# A minibinder against the cytotoxic translational repressor of a toxin-antitoxin stability system

Target sequence: MQFRLLLEPEAESTLNSLKELEPKKYKKVLKTLGLLESNPRHPGLNTHKYDDLTGPNKEIVFEAYVENRTPGAFRVFWYYGSKGVINVLAITPHP

Starting binder: NETYFNILSYALNKSDPEMTLELVLEIYAVLIESAEDLSIEDIEQLIKNMRASIELVEKYSTASPESIEAFKRRMEGFIKRAEEILERKKRQ

In silico complex, binder last:
Amino acid sequence: MQFRLLLEPEAESTLNSLKELEPKKYKKVLKTLGLLESNPRHPGLNTHKYDDLTGPNKEIVFEAYVENRTPGAFRVFWYYGSKGVINVLAITPHP
Amino acid sequence: NETYFNILSYALNKSDPEMTLELVLEIYAVLIESAEDLSIEDIEQLIKNMRASIELVEKYSTASPESIEAFKRRMEGFIKRAEEILERKKRQ
């Protein structure tokens, strides 16, 4: 199934900051976003339900890992929105 | 009505349609840089997604015609690169 990403403002702001301040992590995040768009269940994402957040209409939030699961590892928090759209809620090590 | 680009533009509407095209190009550039490490199935899906992105941009983007044309040219280059990688992997 093909999706398009919808970056919410906080996620977009984080991406802009990473581009300027941490360009290697920025590229890892871009790769994660591209995999997410192609297949949110891609094994490299290690997708999990994240019970401590919900989307604006009570959507189930998932997390996908940008890098190996270490303390402080960046994750992409996302939910299914409109048909064919994935909403990227946050890009952060800790929501 | 909701469309990929209307929704994407609206969610990124705190940003402009030109920046949306650039972000999409950056994402695919990174995926193409990593394409040798992807499975055949992943590369096939990547090509489908890039073609669909061109169609959606052509139909729905509000970026300038010049920006849309530049986007299409760059995406076509990515597709050609992906097809080369795919054909090599299928012959092994």

The site on the repressor combined a nonpolar helical patch (L15, L30, G34, L35), a polar rim (K19, Y26, K27, K31, E37, S38, H42) and a strand running from R4 to L7. The 92-residue binder met it with two helices and a loop. All structures and binding effects described here were computed, not measured. Each step was applied to the running best and compared with it.

## The loop and the first helix

Step 1 made L8->I in the binder's loop, where leucine had rested against target L5 and L6. The variant showed essentially unchanged predicted binding and was not kept. The pose shifted, and I8 formed a backbone hydrogen bond with target E37, apparently an even trade.

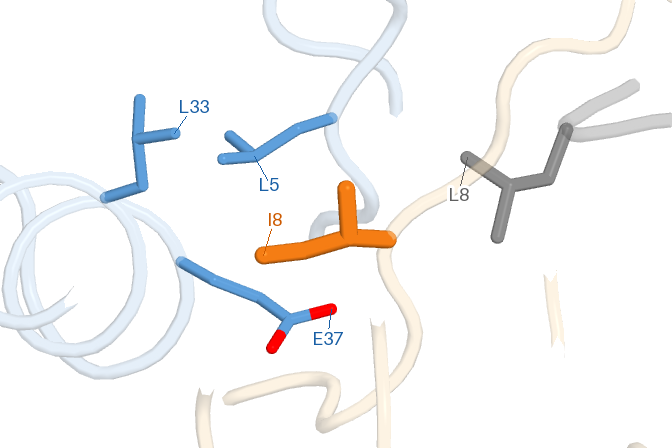
L8->I near target L5, L33 and E37, with the old binder laid onto the new pose, the old side chain gray, the new one orange and target residues blue. These views use one predicted model apiece and draw its polar contacts as dashes; a bond that most other predictions lack is treated as absent in the text.

Step 2 combined E26->L/Y28->F. Binder E26 had formed a salt bridge with target K19 and both hydrogen-bonded to and leaned on target Y26, while binder Y28 had hydrogen-bonded to target E37. Computed binding was far weaker, and no reliable pose emerged. Both substitutions removed bonding groups, so either could have been responsible.

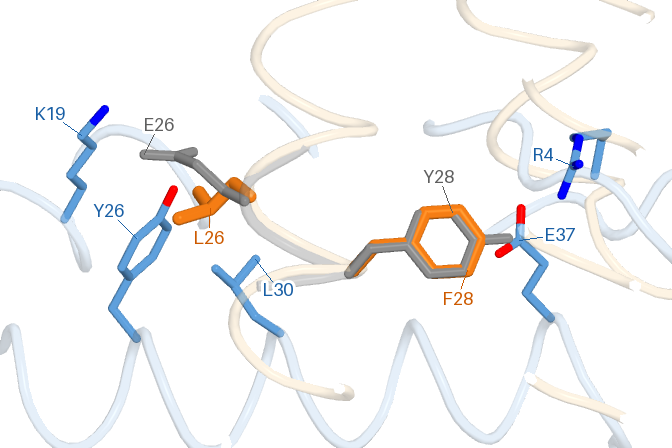
E26->L/Y28->F laid onto the earlier pose, near target K19, Y26 and E37.

Step 3, S34->D/K48->T, replaced residues that had only grazed target K31 and Q2, respectively. The change did not appreciably alter predicted affinity and was set aside. In a shifted pose, D34 formed a salt bridge with target K31, T48 had no stable partner, and binder S9 met target R4. The new ion pair may have barely repaid the cost of shedding water.

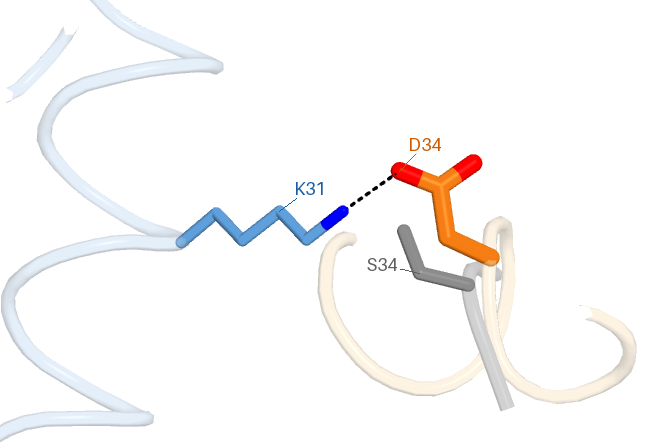
S34->D beside target K31.

Step 4, E26->M/L31->Y, changed the partner of target K19 and Y26 along with the leucine covering target G34 and L35. In the predictions, this mutant looked like a long step backward. It could not be placed with confidence, leaving the lost charge and crowding by tyrosine as possible causes.

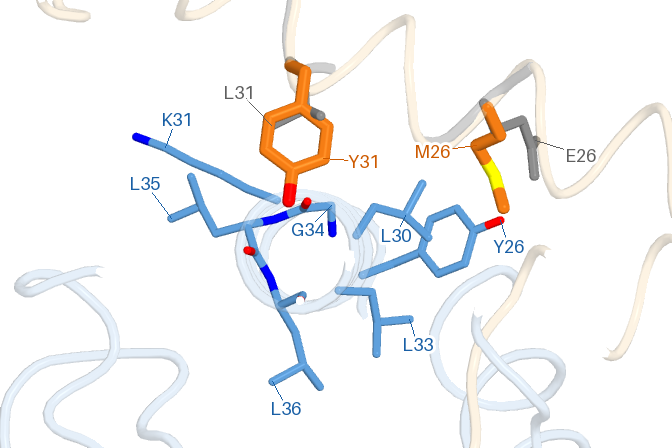
E26->M/L31->Y laid onto the earlier pose, near target Y26, G34 and L35.

Step 5 made L23->F, where leucine had lain against target L15. The substitution seemed to leave predicted affinity lower. The pose was uncertain, but a rigid ring may have been too bulky for a space that accommodated leucine.

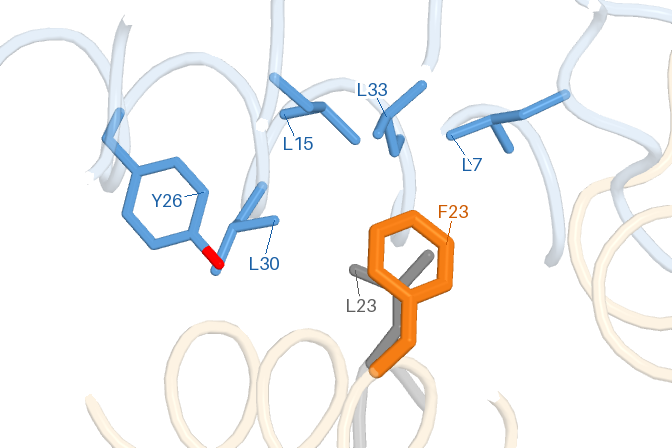
L23->F laid onto the earlier pose, among target L7, L15, Y26 and L30.

Step 6, S15->H, altered a loop serine that had brushed target E12. It rendered the modelled binder about as sticky as before, and the starting design remained the running best. The pose moved and histidine found no lasting contact, suggesting that this position contributed little in that design.

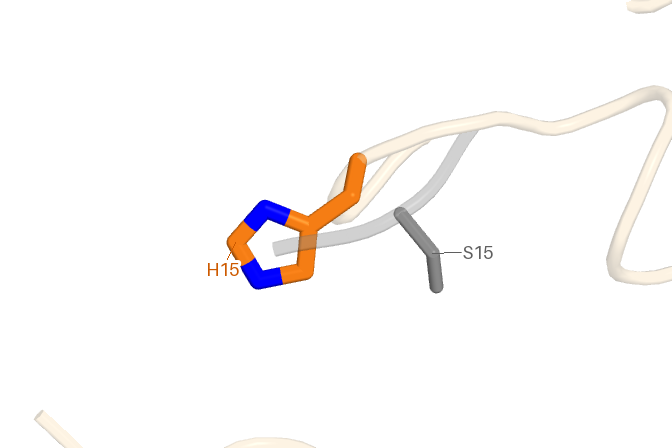
S15->H with the old binder laid onto the new pose and no target residue close enough to draw.

## Around target G34 and the binder's second helix

Step 7 made L31->M, at the leucine over target G34 and L35. The variant showed much better predicted binding and became the running best. Methionine covered the same two residues. Elsewhere, binder D42 gained a hydrogen bond to target N39, and binder N49 settled against target E37 while losing its bond to S38. Glycine leaves a shallow hollow on a helix, and a flexible, unbranched side chain probably fitted it more closely.

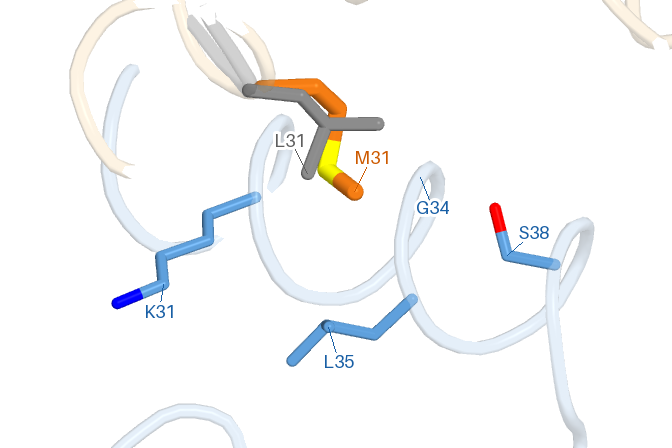
L31->M against target K31, G34, L35 and S38.

Step 8, L46->S, replaced a second-helix leucine that had scarcely reached target S38. Computed binding was much weaker. Serine kept that marginal contact, but despite gains elsewhere, binder L23, D42 and K48 lost interactions with target L15, N39 and Q2, respectively. Such scattered effects suggested that leucine supported the binder's own fold.

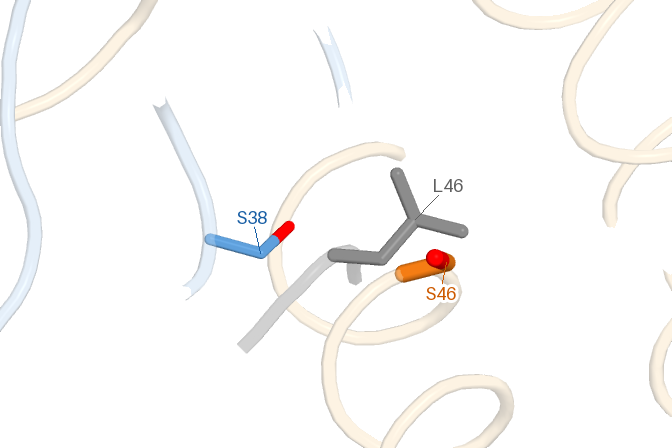
L46->S beside target S38.

Step 9 paired L38->K/D42->P. Binder L38 had lightly touched target L35 and H42, and D42 had hydrogen-bonded to target N39. The change sharply decreased predicted affinity and left no dependable pose. Proline removed a hydrogen-bonding side chain and lysine put a charge near a nonpolar surface, though their effects could not be separated.

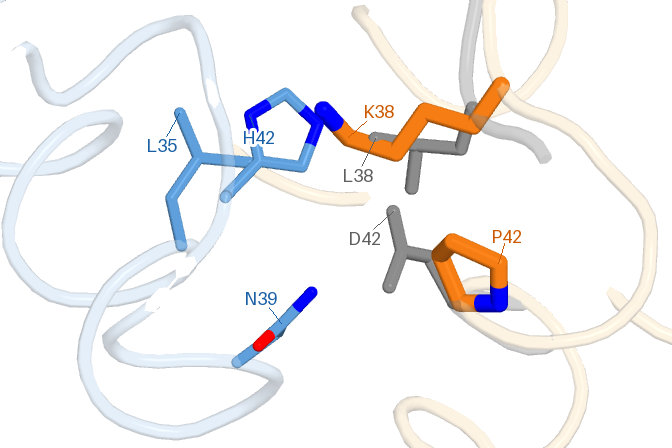
L38->K/D42->P laid onto the earlier pose, near target L35, N39 and H42.

## The binder's amino terminus and the target's rim

Step 10, N6->F/E26->K, changed a loop residue with no regular target contact and the glutamate bound to target K19 and Y26. The mutant looked like a major setback in predicted binding, with no trustworthy pose. Repulsion between the new lysine and target K19 was plausible, although the phenylalanine may also have contributed.

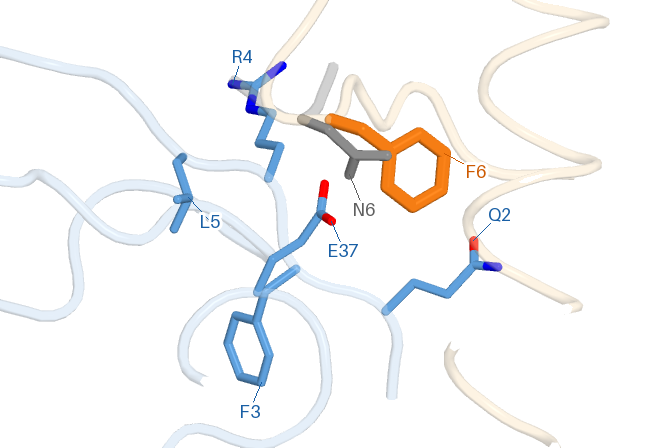
N6->F near target Q2, F3, R4, L5 and E37.

Step 11 made Y4->W, where tyrosine had rested on target R4. This appeared to leave predicted affinity about where it was, and it was not retained. Tryptophan only skimmed target R4 and V85, so the larger ring seemingly added no useful packing.

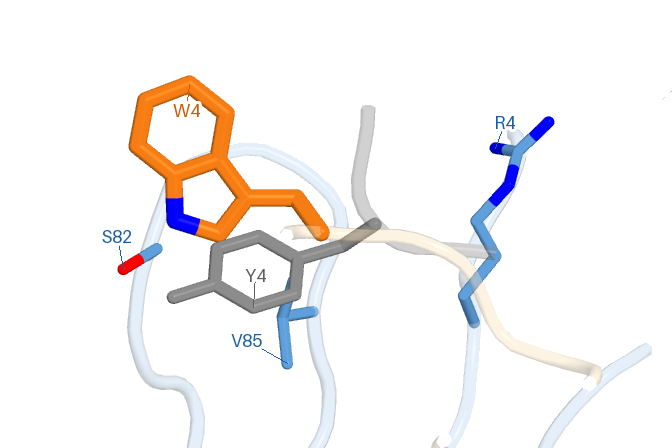
Y4->W near target R4, S82 and V85.

Step 12, Y4->D/L56->R, replaced that tyrosine and a leucine in faint contact with target R4. The pair rendered the modelled binder stickier and was carried forward. D4 just reached target S82, R56 lay against target R4 despite their like charges, and binder N49 gained a hydrogen bond to the backbone of target E37. Arginines can stack, but the contacts did not clearly explain the gain or assign it to either substitution.

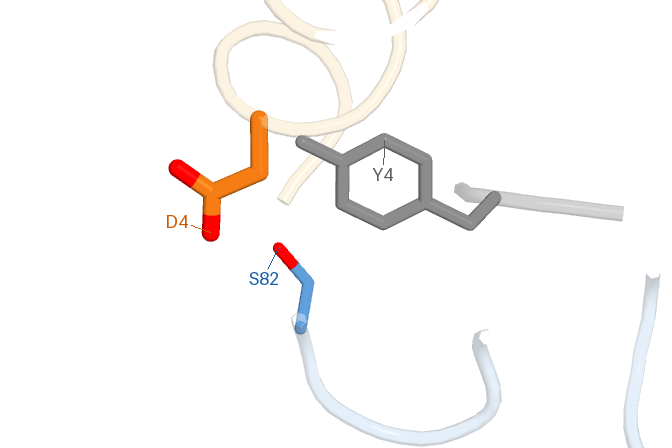
Y4->D near target S82, with the old binder laid onto the new pose.

## The helical face

Step 13 combined S15->Y/N49->Q. In the running best, S15 had hydrogen-bonded to target E12, while N49 had pressed against target E37 and bonded to its backbone. The variant showed far poorer predicted binding. Tyrosine had no steady partner. Glutamine kept the backbone bond and reached target Q2 and S38, but binder K48 lost its backbone bond to Q2. The lost bonds may have outweighed the added contacts.

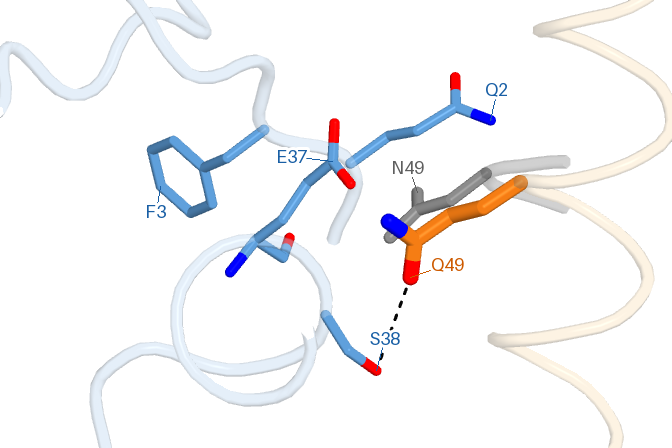
N49->Q among target Q2, F3, E37 and S38.

Step 14, Y28->F/M31->V, altered a hydrogen-bond donor to target E37 and the methionine over target G34 and L35. Computed binding was far weaker. Phenylalanine hardly met E37, valine reached only G34, and binder N49 lost its packing against E37. The missing hydroxyl and the shorter reach were both plausible costs.

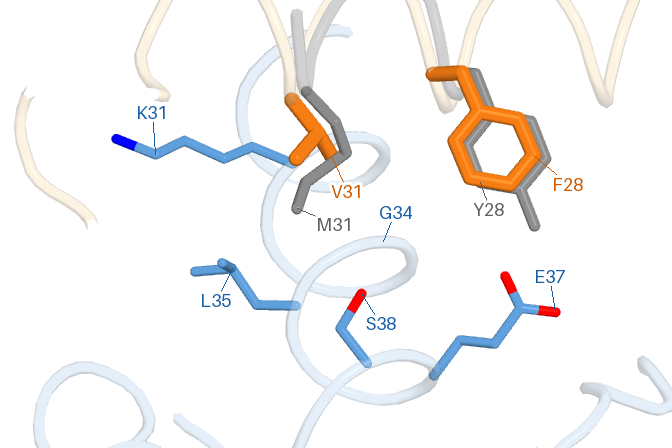
Y28->F/M31->V near target G34, L35 and E37.

Step 15 made M31->L alone, putting leucine back over target G34 and L35. The change greatly decreased predicted affinity. Leucine still touched both, but binder Q45, K48 and N49 lost interactions with target S38, Q2 and the E37 backbone, respectively, although N49 now met Q2. Together with step 7, this suggested that methionine helped seat the second helix.

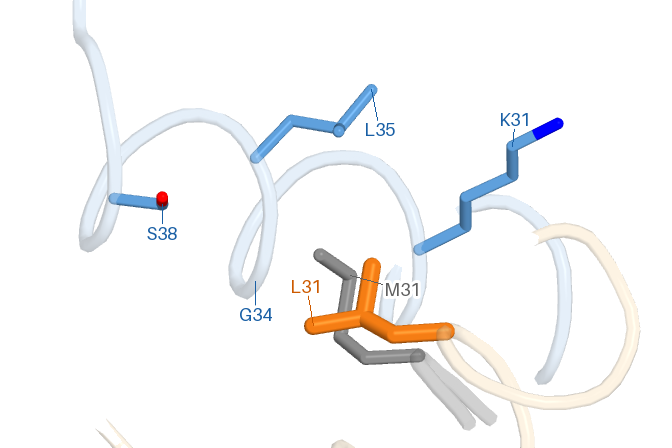
M31->L against target K31, G34, L35 and S38.

Step 16, E26->N/D42->A, replaced the partner of target K19 and Y26 and an aspartate then hydrogen-bonded to target N39 and H42. By prediction, the mutant looked much worse, and its pose was unresolved. Losing either carboxylate could have released a polar anchor.

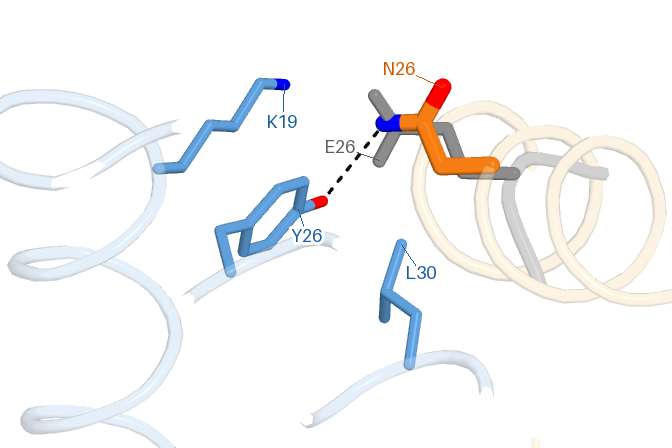
E26->N near target K19, Y26 and L30.

## The strand edge and the charged rim

Step 17 paired L12->H/Y28->K. Binder L12 had lain against target L7, and Y28 had hydrogen-bonded to target E37. The pair seemed to leave predicted affinity higher, and the variant became the running best. Histidine bonded to the backbone of target L7 and lay along L7, E8 and P9, while lysine formed a salt bridge with E37. Binder S34 gained a hydrogen bond to target K31, and binder N49 lost its hold on E37. Either new side chain could have helped, since each complemented a polar group on the target.

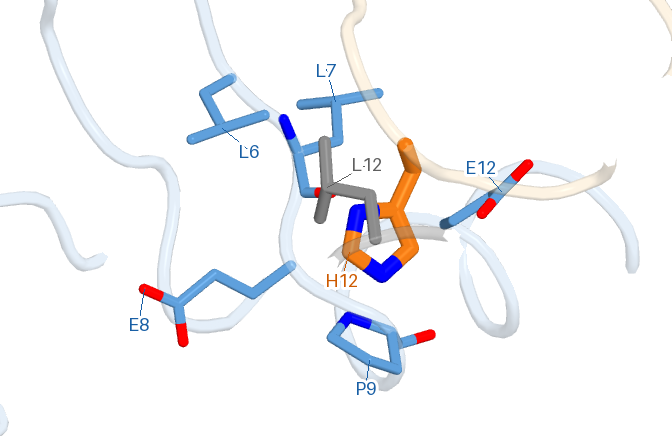
L12->H alongside target L7, E8 and P9.

Step 18 made S34->I, where serine had hydrogen-bonded to target K31. It rendered the modelled binder stickier and was kept. Isoleucine nestled against K31, which binder M31 ceased to pack against. Binder V30 gained contact with target K27, and binder D42 moved its hydrogen bond from target H42 to N39. The lysine's hydrocarbon stem may have offered more than its charge, consistent with the neutral result of the aspartate-containing pair in step 3.

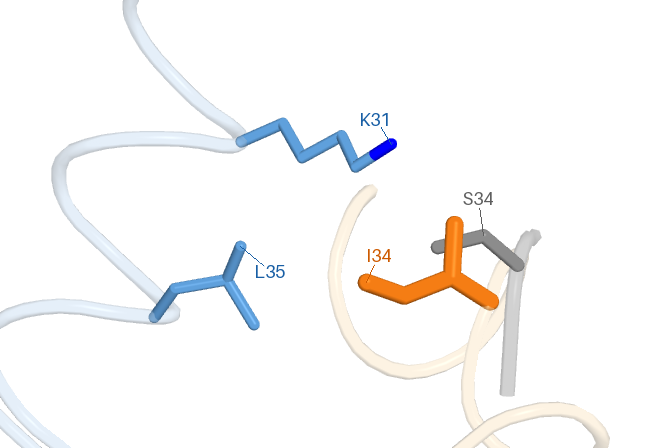
S34->I beside target K31 and L35.

## The whole interface

The best design came from step 18. It carried Y4->D/L12->H/Y28->K/L31->M/S34->I/L56->R and was predicted to bind far better than the start.

Final binder: NETDFNILSYAHNKSDPEMTLELVLEIKAVMIEIAEDLSIEDIEQLIKNMRASIERVEKYSTASPESIEAFKRRMEGFIKRAEEILERKKRQ

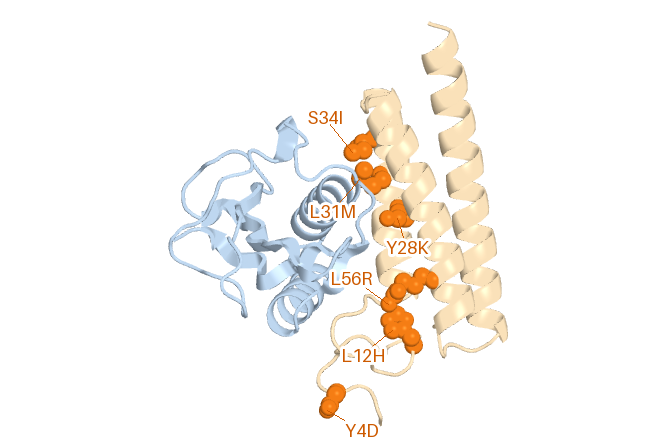
The final complex, with the target pale blue, the binder pale orange and the side chains that differ from the start as orange spheres.

The predictions favored a nonpolar stripe on the binder's first helix: leucine at 23 against target L15, I27 and V30 around target L30, methionine at 31 over target G34 and L35, and isoleucine at 34 along target K31. Methionine had the firmest support, having been tested alone in both directions.

Around that stripe, the favored design placed complementary charges, with binder E26, E33 and K28 facing target K19, K27 and E37, respectively. Binder D42 and N49 supplied hydrogen bonds from the second helix, while binder E18 and M19 met the target strand. H12 with K28, and D4 with R56, were supported only as pairs.

The predictions disfavored phenylalanine at binder position 23, leucine at 31 and serine at 46. Every variant that replaced E26, D42 or N49, or put phenylalanine at 28 or valine or tyrosine at 31, also fared much worse, though always with a second substitution present. Single substitutions at loop positions 4, 8 and 15 made little difference. Overall, the predictions favored close nonpolar fit at the center, intact polar partners at the rim and preservation of the binder's own likely core.